The target is the sulfur carrier protein ThiS from an Opitutales bacterium.

Target sequence: MGEEKDINILVNGKMFTVSFGKTVGGFLGEIGFNPERCVVEINLSAKKYADFKDLKLSDGDVLEVMSIVAGG

Starting antibody Fv, with heavy (HC) and light (LC) chains each numbered sequentially: VH: EVQLVESGGGLVQPGGSLRLSCAASGFSYDVLVSHWVRQAPGKGLEWVARIKLPRGETRYADSVKGRFTISADTSKNTAYLQMNSLRAEDTAVYYCARSPEVEDSSSYYFLYWGQGTLVTVSS VL: DIQMTQSPSSLSASVGDRVTITCRASQDISDGDNYYLAWYQQKPGKAPKLLIYWAEFLRSGVPSRFSGSGSGTDFTLTISSLQPEDFATYYCQQFLDEPLTFGQGTKVEIK

Predicted structure:
Amino acid sequence: MGEEKDINILVNGKMFTVSFGKTVGGFLGEIGFNPERCVVEINLSAKKYADFKDLKLSDGDVLEVMSIVAGG
Amino acid sequence: EVQLVESGGGLVQPGGSLRLSCAASGFSYDVLVSHWVRQAPGKGLEWVARIKLPRGETRYADSVKGRFTISADTSKNTAYLQMNSLRAEDTAVYYCARSPEVEDSSSYYFLYWGQGTLVTVSS
Amino acid sequence: DIQMTQSPSSLSASVGDRVTITCRASQDISDGDNYYLAWYQQKPGKAPKLLIYWAEFLRSGVPSRFSGSGSGTDFTLTISSLQPEDFATYYCQQFLDEPLTFGQGTKVEIK
């Protein structure tokens, strides 16, 4: 039983298959990032957690993810 | 949909051996750290072992070192726990679990869990 | 090894109550702004279920009545309005370093 709707996204040059409805923040946590400590470029727009926390992934999305490390 | 299914539990005498399996499906390859976590009847959770893929690096809780061996067959998406020299205190439900790797560290939270398989070590 | 101590060990509560469970680590489990703590819910006969990780991040699909807070050595899980399906045992877990360790659990029972 279930909604068998998966989408495909490209993240840092690698393809992922994720469930429909997955948020950017949820996905980042599932692959080991701390979502509050990331900058994500989606469609050439850089976003921090406050801007992407409720944003849902769409089929064909291209993400570039960078962890915010200590300044130096 | 991500699924983990354990098998291989049962009743075994002290000093005996048992091999547990954890078959996985529905994963992306980036969630490749496989763990075993056990729970004695009426007790809390105890981490037992993990294996990182593809390098095959392993770590064990002190309570099982030298007796248990974790391994994996990536072609079958299956992790194993070989348990030797079993003792009464090894009696527990054994869960397999999967986690991402946090920046090549030893930091793991358990995103996915199997249903558990009971191992009873008793005369 | 990092020991995790939960309080209380058990509690009785009514539907609608605000419930607070605390977890204390034997050493600091923060690294900068990263707080290496997770919370799990476990119902009898079932596997644990991850509720919260990085101390305050609610896993997708977990009801918003659950929240986490804390830093350093002291962390809290709060259920703002207890529901019938929330009667379970709750575990904290540090994930700063191996061996990965859990609190002893807090059983939340119906009053």

All structures and binding outcomes here come from computation, not measurement.

## Mutant 1

Q: LC Tyr53, a framework residue, rests against target Gly29. Is Tyr53 to Asn deleterious to binding?

A: Yes, it is predicted to be deleterious, and the mutant has no reliable pose. Glycine leaves the target's helix exposed, and a broad ring probably covers it better than a small amide.

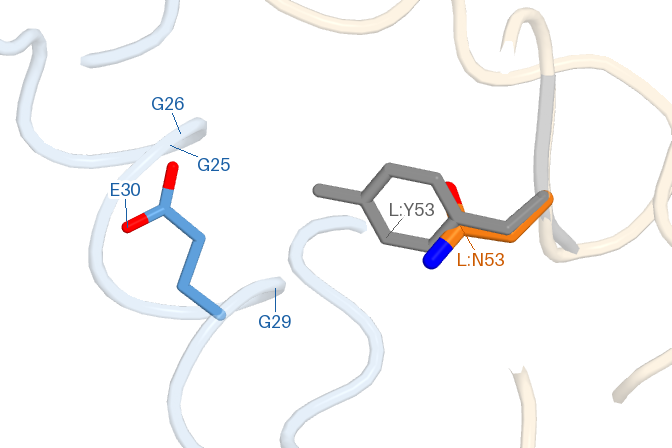
LC Tyr53 to Asn near target Gly29 and Glu30, with the old side chain gray, the new one orange and target residues blue. Each close-up shows one of several predicted models, with close polar atoms joined by dashes; only those that persist from model to model count as bonds in the text.

## Mutant 2

Q: HC Leu111, in CDR-H3, lies against target Glu30. By your best estimate, does Leu111 to Asn strengthen, weaken or preserve binding?

A: Weakens it, by this estimate. Its placement becomes uncertain, perhaps because Asn offers less nonpolar surface to the glutamate's carbon chain.

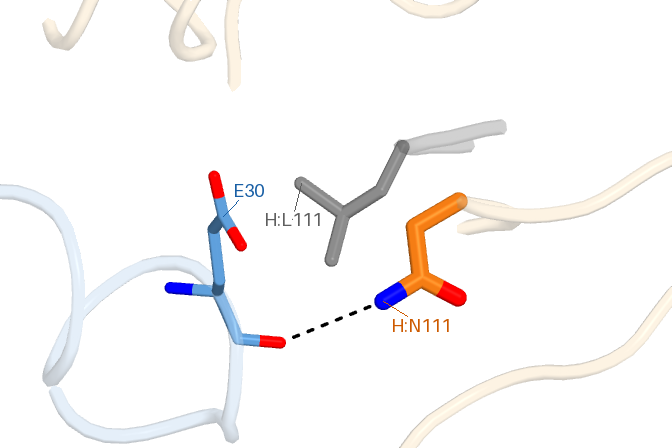
HC Leu111 to Asn beside target Glu30.

## Mutant 3

Q: LC Glu56, in CDR-L2, sits near the like charge of target Glu36. With Glu56 to Asp, would the complex be more or less stable?

A: Less stable, as modelled, with no dependable pose. Asp keeps the negative charge, and the contacts do not explain why the shorter side chain fares worse.

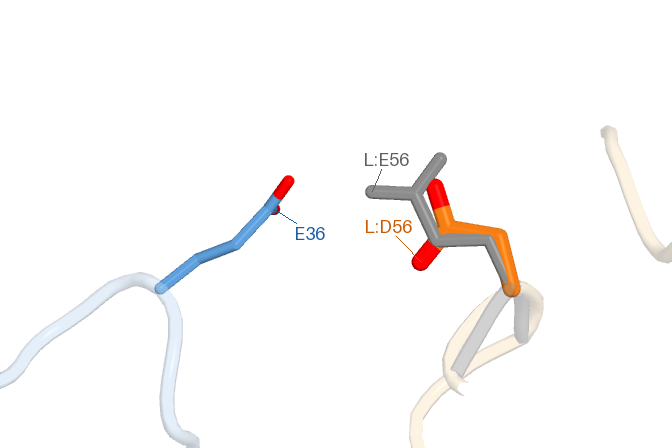
LC Glu56 to Asp near target Glu36.

## Mutant 4

Q: HC Asp30 grazes target Lys14, HC Pro100 nestles against target Glu30, Ile31 and Gly32, and LC Phe57 meets target Pro35, Glu36 and Tyr49. Hypothetically, would Asp30 to Asn, Pro100 to Val and Phe57 to Lys make binding worse or better?

A: Worse, the prediction says, and no clear pose emerges. Losing a charge, a rigid proline or an aromatic ring could each contribute.

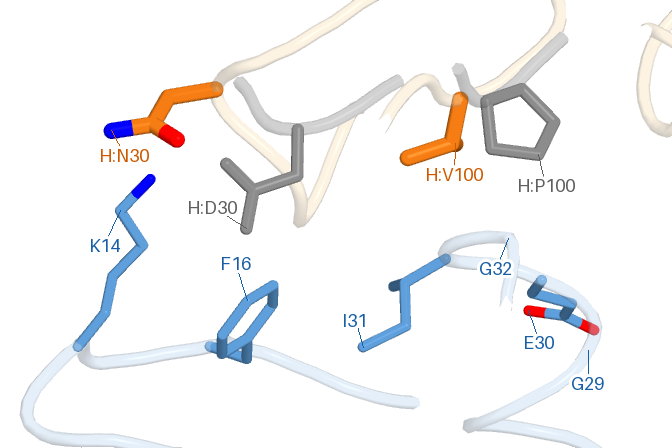
HC Pro100 to Val and Asp30 to Asn near target Lys14, Glu30, Ile31 and Gly32.

## Mutant 5

Q: LC Asn34, in CDR-L1, hydrogen-bonds to target Asn34, while LC Gly32 has no lasting contact. Are LC Asn34 to Ile, LC Gly32 to Arg and HC Asp30 to Arg deleterious together?

A: Yes, deleterious by prediction, leaving the pose unresolved. Ile cannot make the side-chain hydrogen bond, and Arg30 may repel target Lys14, but neither effect is isolated.

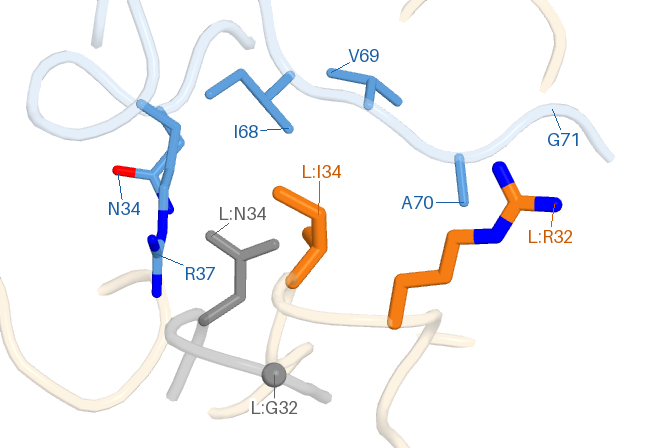
LC Asn34 to Ile and Gly32 to Arg near target Asn34 and Arg37.

## Mutant 6

Q: HC Asp30 only brushes target Lys14, as LC Arg59 does target Glu30. Would you estimate that Asp30 to Leu with Arg59 to Tyr strengthens, weakens or preserves binding?

A: Weakens it, by this estimate, with no trustworthy pose. Both substitutions remove a charge opposite to its target neighbour's, so even glancing contacts may supply useful attraction.

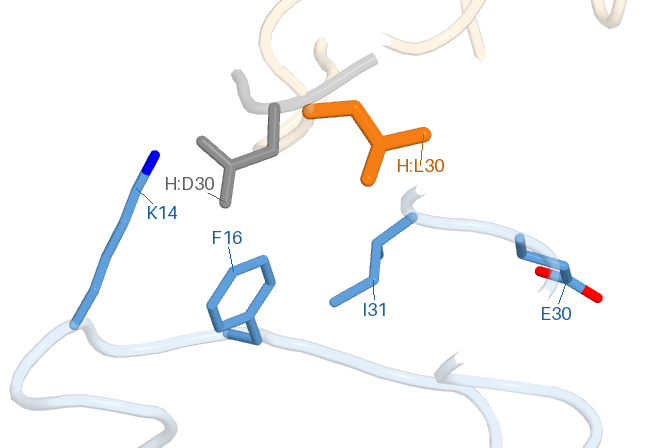
HC Asp30 to Leu near target Lys14 and Phe16.

## Mutant 7

Q: HC Tyr109, in CDR-H3, hydrogen-bonds to the backbone of target Gly29. Would Tyr109 to Ile make the complex more or less stable?

A: Less stable, according to the model, which cannot place the mutant firmly. Ile lacks both the reach and the hydroxyl that this bond probably requires.

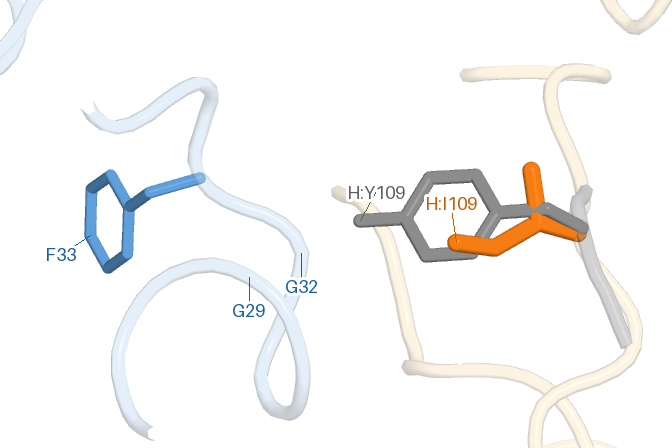
HC Tyr109 to Ile near target Gly29, Gly32 and Phe33.

## Mutant 8

Q: HC Val31, in CDR-H1, makes no consistent contact with the target. Hypothetically, would Val31 to Tyr make binding worse or better?

A: Better, as predicted, and this mutant becomes the parent. Tyr31 settles against target Phe16 and Ile31, apparently reaching a hydrophobic patch between strand and helix that Val is too short to use.

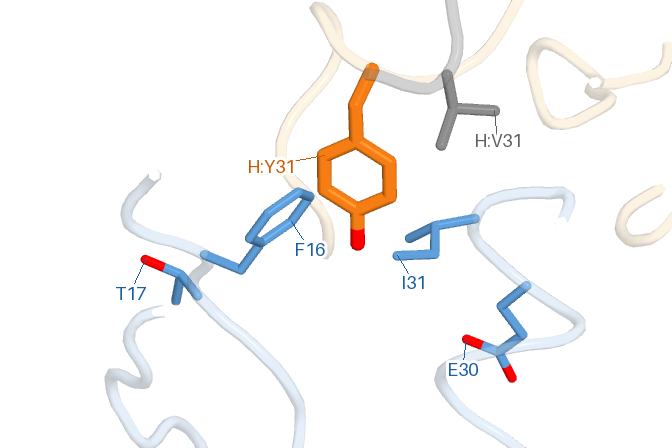
HC Val31 to Tyr beside target Phe16 and Ile31.

## Mutant 9

Q: HC Tyr109 still bonds to the backbone of target Gly29 in the new parent. Is Tyr109 to Thr deleterious?

A: Yes, severely so in the prediction, and no convincing pose remains. Thr has a hydroxyl but holds it close to the main chain. Together with the Ile result, this suggests that the long aromatic side chain matters.

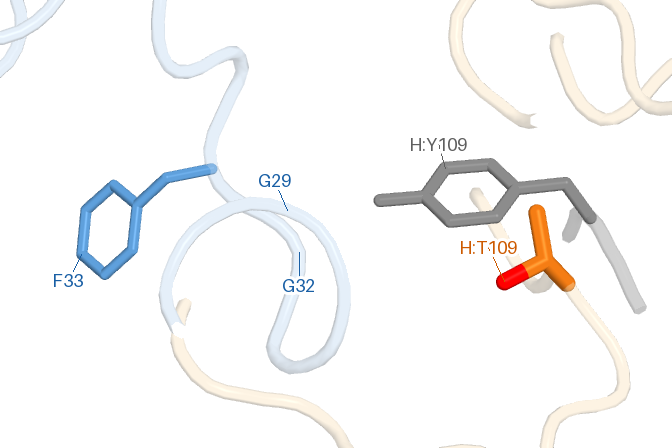
HC Tyr109 to Thr near target Gly29, Gly32 and Phe33.

## Mutant 10

Q: HC Pro100, in CDR-H3, fits against target Glu30, Ile31 and Gly32. What is your estimate for Pro100 to His: stronger, weaker or preserved binding?

A: Much weaker, by this estimate, with the pose in doubt. His may crowd the end of the target's helix, and it gives up proline's restraint on the binder loop.

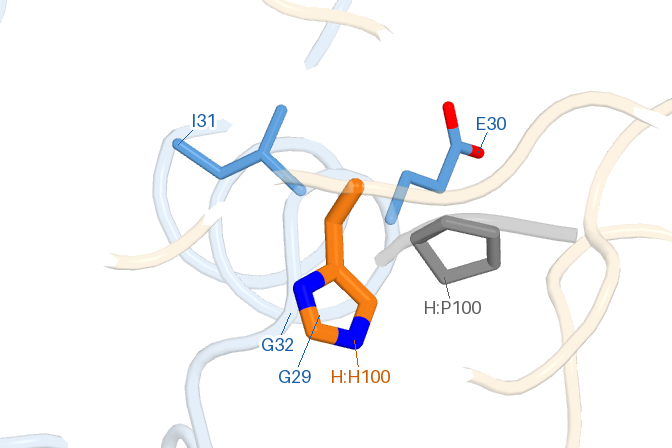
HC Pro100 to His near target Glu30, Ile31 and Gly32.

## Mutant 11

Q: In CDR-H3, HC Val102 skims target Gly32, and HC Ser107 has no regular partner. With Val102 to Tyr and Ser107 to Asn, would the complex be more or less stable?

A: More stable, as computed, so both pass into the parent. Tyr102 contacts target Phe16, Ile31 and Phe33, and Asn107 hydrogen-bonds to the backbone of target Gly32. HC Tyr31 trades target Ile31 for Lys14. Either the added hydrophobic cover or the new bond could account for the gain.

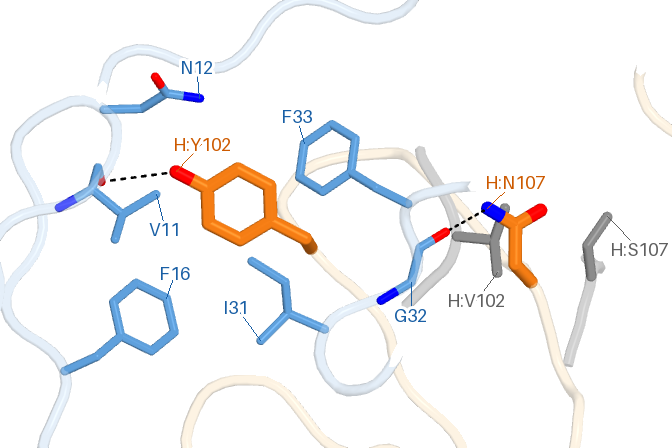
HC Val102 to Tyr and Ser107 to Asn near target Phe16, Ile31, Gly32 and Phe33.

## Mutant 12

Q: HC Leu111 leans on target Glu30, and LC Glu56 remains near target Glu36. Hypothetically, would Leu111 to Phe with Glu56 to Asp make binding worse or better?

A: Better, in the model, and both are kept. Phe111 covers target Gly29 as well as Glu30, Asp56 still faces a like charge, and HC Tyr31 loses target Phe16. Since Asp56 alone was unfavorable earlier, the wider ring is the likelier cause, though it is not tested separately.

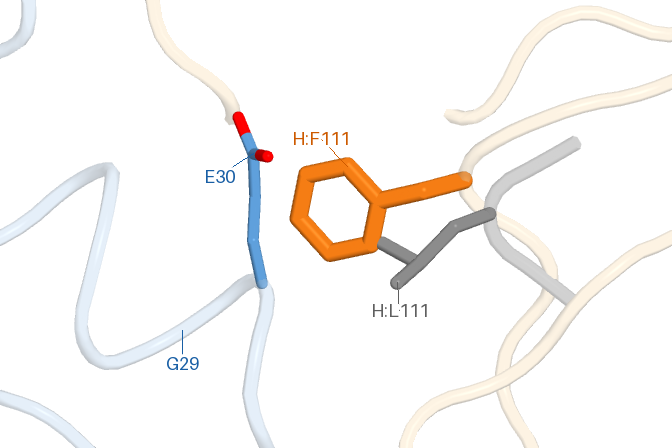
HC Leu111 to Phe beside target Gly29 and Glu30.

## Mutant 13

Q: HC Tyr102 touches target Phe16, Ile31 and Phe33, LC Asp33 touches target Arg37, and LC Tyr53 covers target Gly29. Are Tyr102 to Val, Asp33 to Asn and Tyr53 to Asp deleterious together?

A: Yes, the predicted loss is large. The binder adopts another pose, with Val102 against target Phe33, Met66 and Ser67, Asn33 in a backbone hydrogen bond with target Arg37, and Asp53 bonded to target Asn34. These contacts apparently cannot make up for removing two rings and a charge.

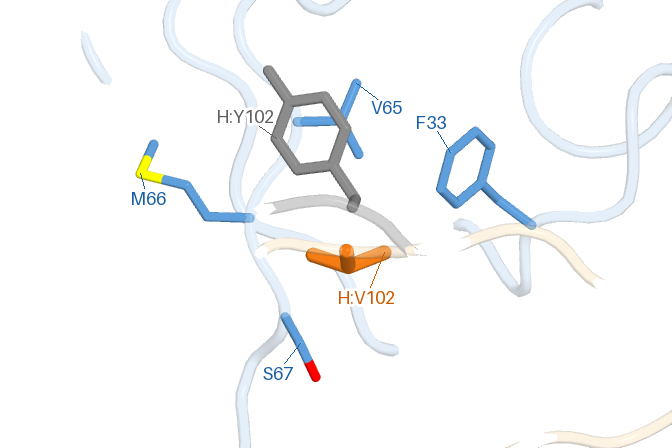
HC Tyr102 to Val near target Phe33, Met66 and Ser67.

## Mutant 14

Q: HC Asp30 lies at the edge of target Lys14, HC Pro100 against target Glu30 through Gly32, and HC Phe111 over target Gly29 and Glu30. By your estimate, do Asp30 to Gln, Pro100 to Phe and Phe111 to Leu strengthen, weaken or preserve binding?

A: They weaken it greatly, by this estimate, and leave no credible pose. Phe100 may crowd the helix, as suspected for His, though the other substitutions could share the blame.

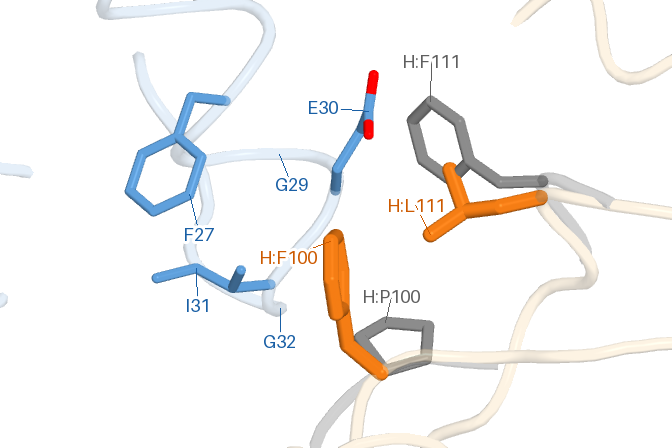
HC Pro100 to Phe and Phe111 to Leu near target Gly29, Glu30, Ile31 and Gly32.

## Mutant 15

Q: HC Tyr102 covers target Phe16, Ile31 and Phe33, HC Tyr112 hydrogen-bonds to target Glu30, and LC Phe57 meets target Pro35, Glu36 and Tyr49. Would Tyr102 to Arg, Tyr112 to Arg and Phe57 to Trp make the complex more or less stable?

A: Far less stable, by prediction, with no settled pose. Arg102 may suit the hydrophobic patch poorly and Trp57 may be too bulky, but the causes cannot be separated.

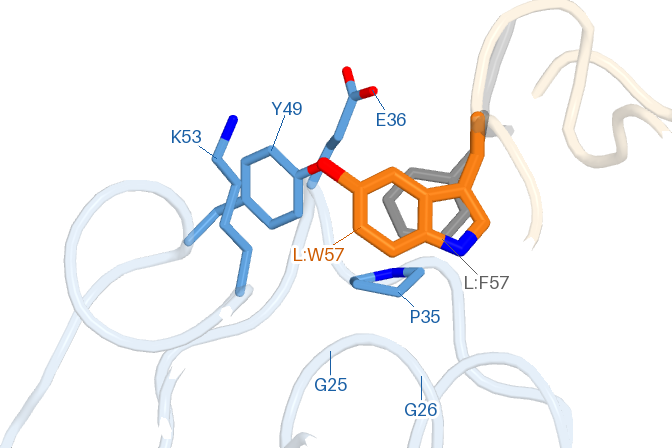
LC Phe57 to Trp near target Pro35, Glu36 and Tyr49.

## Mutant 16

Q: HC Tyr109 rests on target Gly29 and bonds to its backbone, while LC Ser60 lightly touches target Thr23 and Gly26. Hypothetically, would Tyr109 to Lys with Ser60 to Arg make binding worse or better?

A: Much worse, as modelled, and the pose is undetermined. Lys has length but no ring, which fits the earlier losses at position 109, although Arg60 may also contribute.

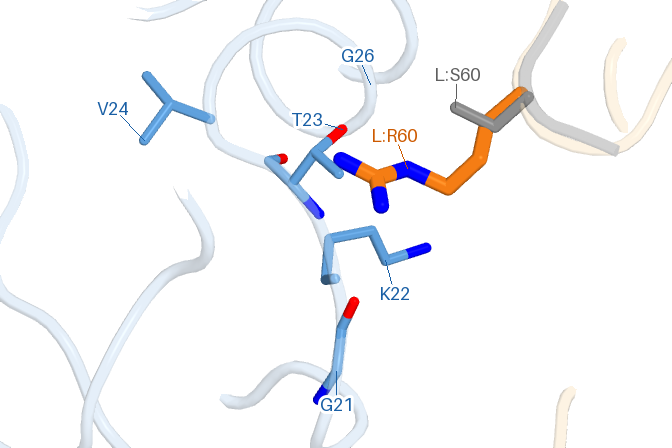
LC Ser60 to Arg near target Thr23 and Gly26.

## Mutant 17

Q: HC Tyr31 now lacks a stable contact, HC Tyr102 lies on target Phe16, Ile31 and Phe33, and LC Phe57 on target Pro35, Glu36 and Tyr49. Are Tyr31 to Asn, Tyr102 to His and Phe57 to Val deleterious together?

A: No; they are predicted to be advantageous, and all enter the parent. Asn31 grazes target Ile31, His102 sits on target Gly32, and Val57 retains target Pro35 and Glu36. HC Tyr109 gains a bond to the backbone of target Phe33, HC Tyr112 now presses on target Glu30, and HC Glu1 nears the like-charged target Glu4. Smaller side chains may let CDR-H3 seat better, but no single substitution can be credited.

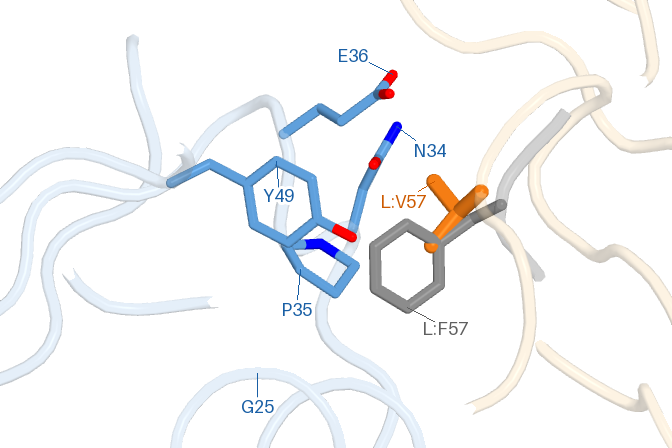
LC Phe57 to Val near target Pro35, Glu36 and Tyr49.

## Mutant 18

Q: LC Val57, in CDR-L2, contacts target Pro35 and Glu36. Would you estimate that Val57 to Glu strengthens, weakens or preserves binding?

A: Weakens it, by this estimate. Glu57 touches target Pro35 and Tyr49 and hydrogen-bonds to the latter, while HC Glu1 leaves target Glu4. However, Glu57 adds a negative charge beside target Glu36, and that repulsion probably outweighs the new bond.

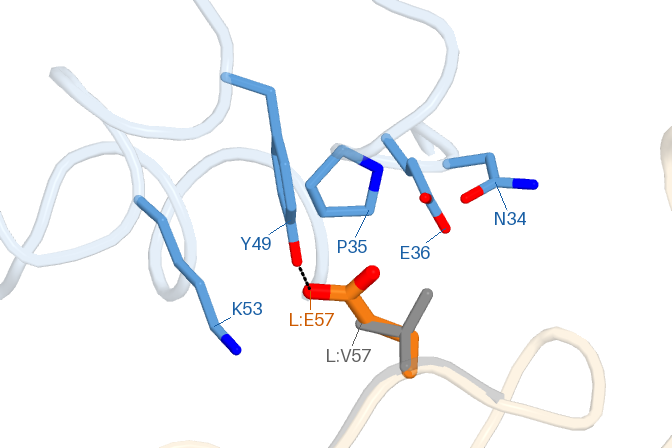
LC Val57 to Glu near target Pro35, Glu36 and Tyr49.

## What the target wants

Mutant 17 is the best design, predicted to bind far better than the start, with moderate confidence in its interface. It carries HC Asn31, His102, Asn107 and Phe111, and LC Asp56 and Val57.

Its sequence: VH: EVQLVESGGGLVQPGGSLRLSCAASGFSYDNLVSHWVRQAPGKGLEWVARIKLPRGETRYADSVKGRFTISADTSKNTAYLQMNSLRAEDTAVYYCARSPEHEDSSNYYFFYWGQGTLVTVSS VL: DIQMTQSPSSLSASVGDRVTITCRASQDISDGDNYYLAWYQQKPGKAPKLLIYWADVLRSGVPSRFSGSGSGTDFTLTISSLQPEDFATYYCQQFLDEPLTFGQGTKVEIK

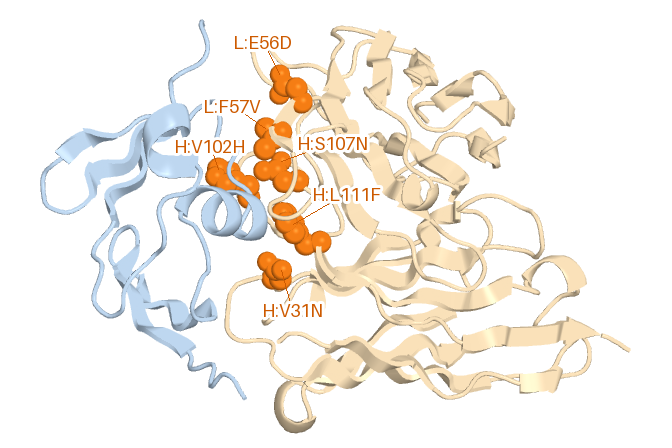
The whole final complex, with the target pale blue, the binder pale orange and side chains that differ from the start as orange spheres.

The predictions favor a binder that covers target Gly29 through Gly32, at the end of the helix, and hydrogen-bonds to the exposed backbone there. The best-supported choices are Tyr at HC 109 and LC 53, compact Pro at HC 100, and a nonpolar side chain, probably best Phe, at HC 111. HC Asn107 and Tyr112 add bonds to target Gly32 and Glu30.

In the final model, HC Tyr29 covers the hydrophobic patch around target Phe16, and LC Trp54 lies along target Phe33 and Asn34, though neither was varied. LC Asn34 bonds to target Asn34, and the acidic HC Asp30 and LC Asp33 form salt bridges with target Lys14 and Arg37. A modest nonpolar residue at LC 57 suits target Pro35.

The predictions argue against nonaromatic replacements at HC 109 or LC 53, bulk at HC 100, and further negative charge near target Glu36. They do not simply reward size, since the best design has smaller residues than its parent at HC 31, HC 102 and LC 57.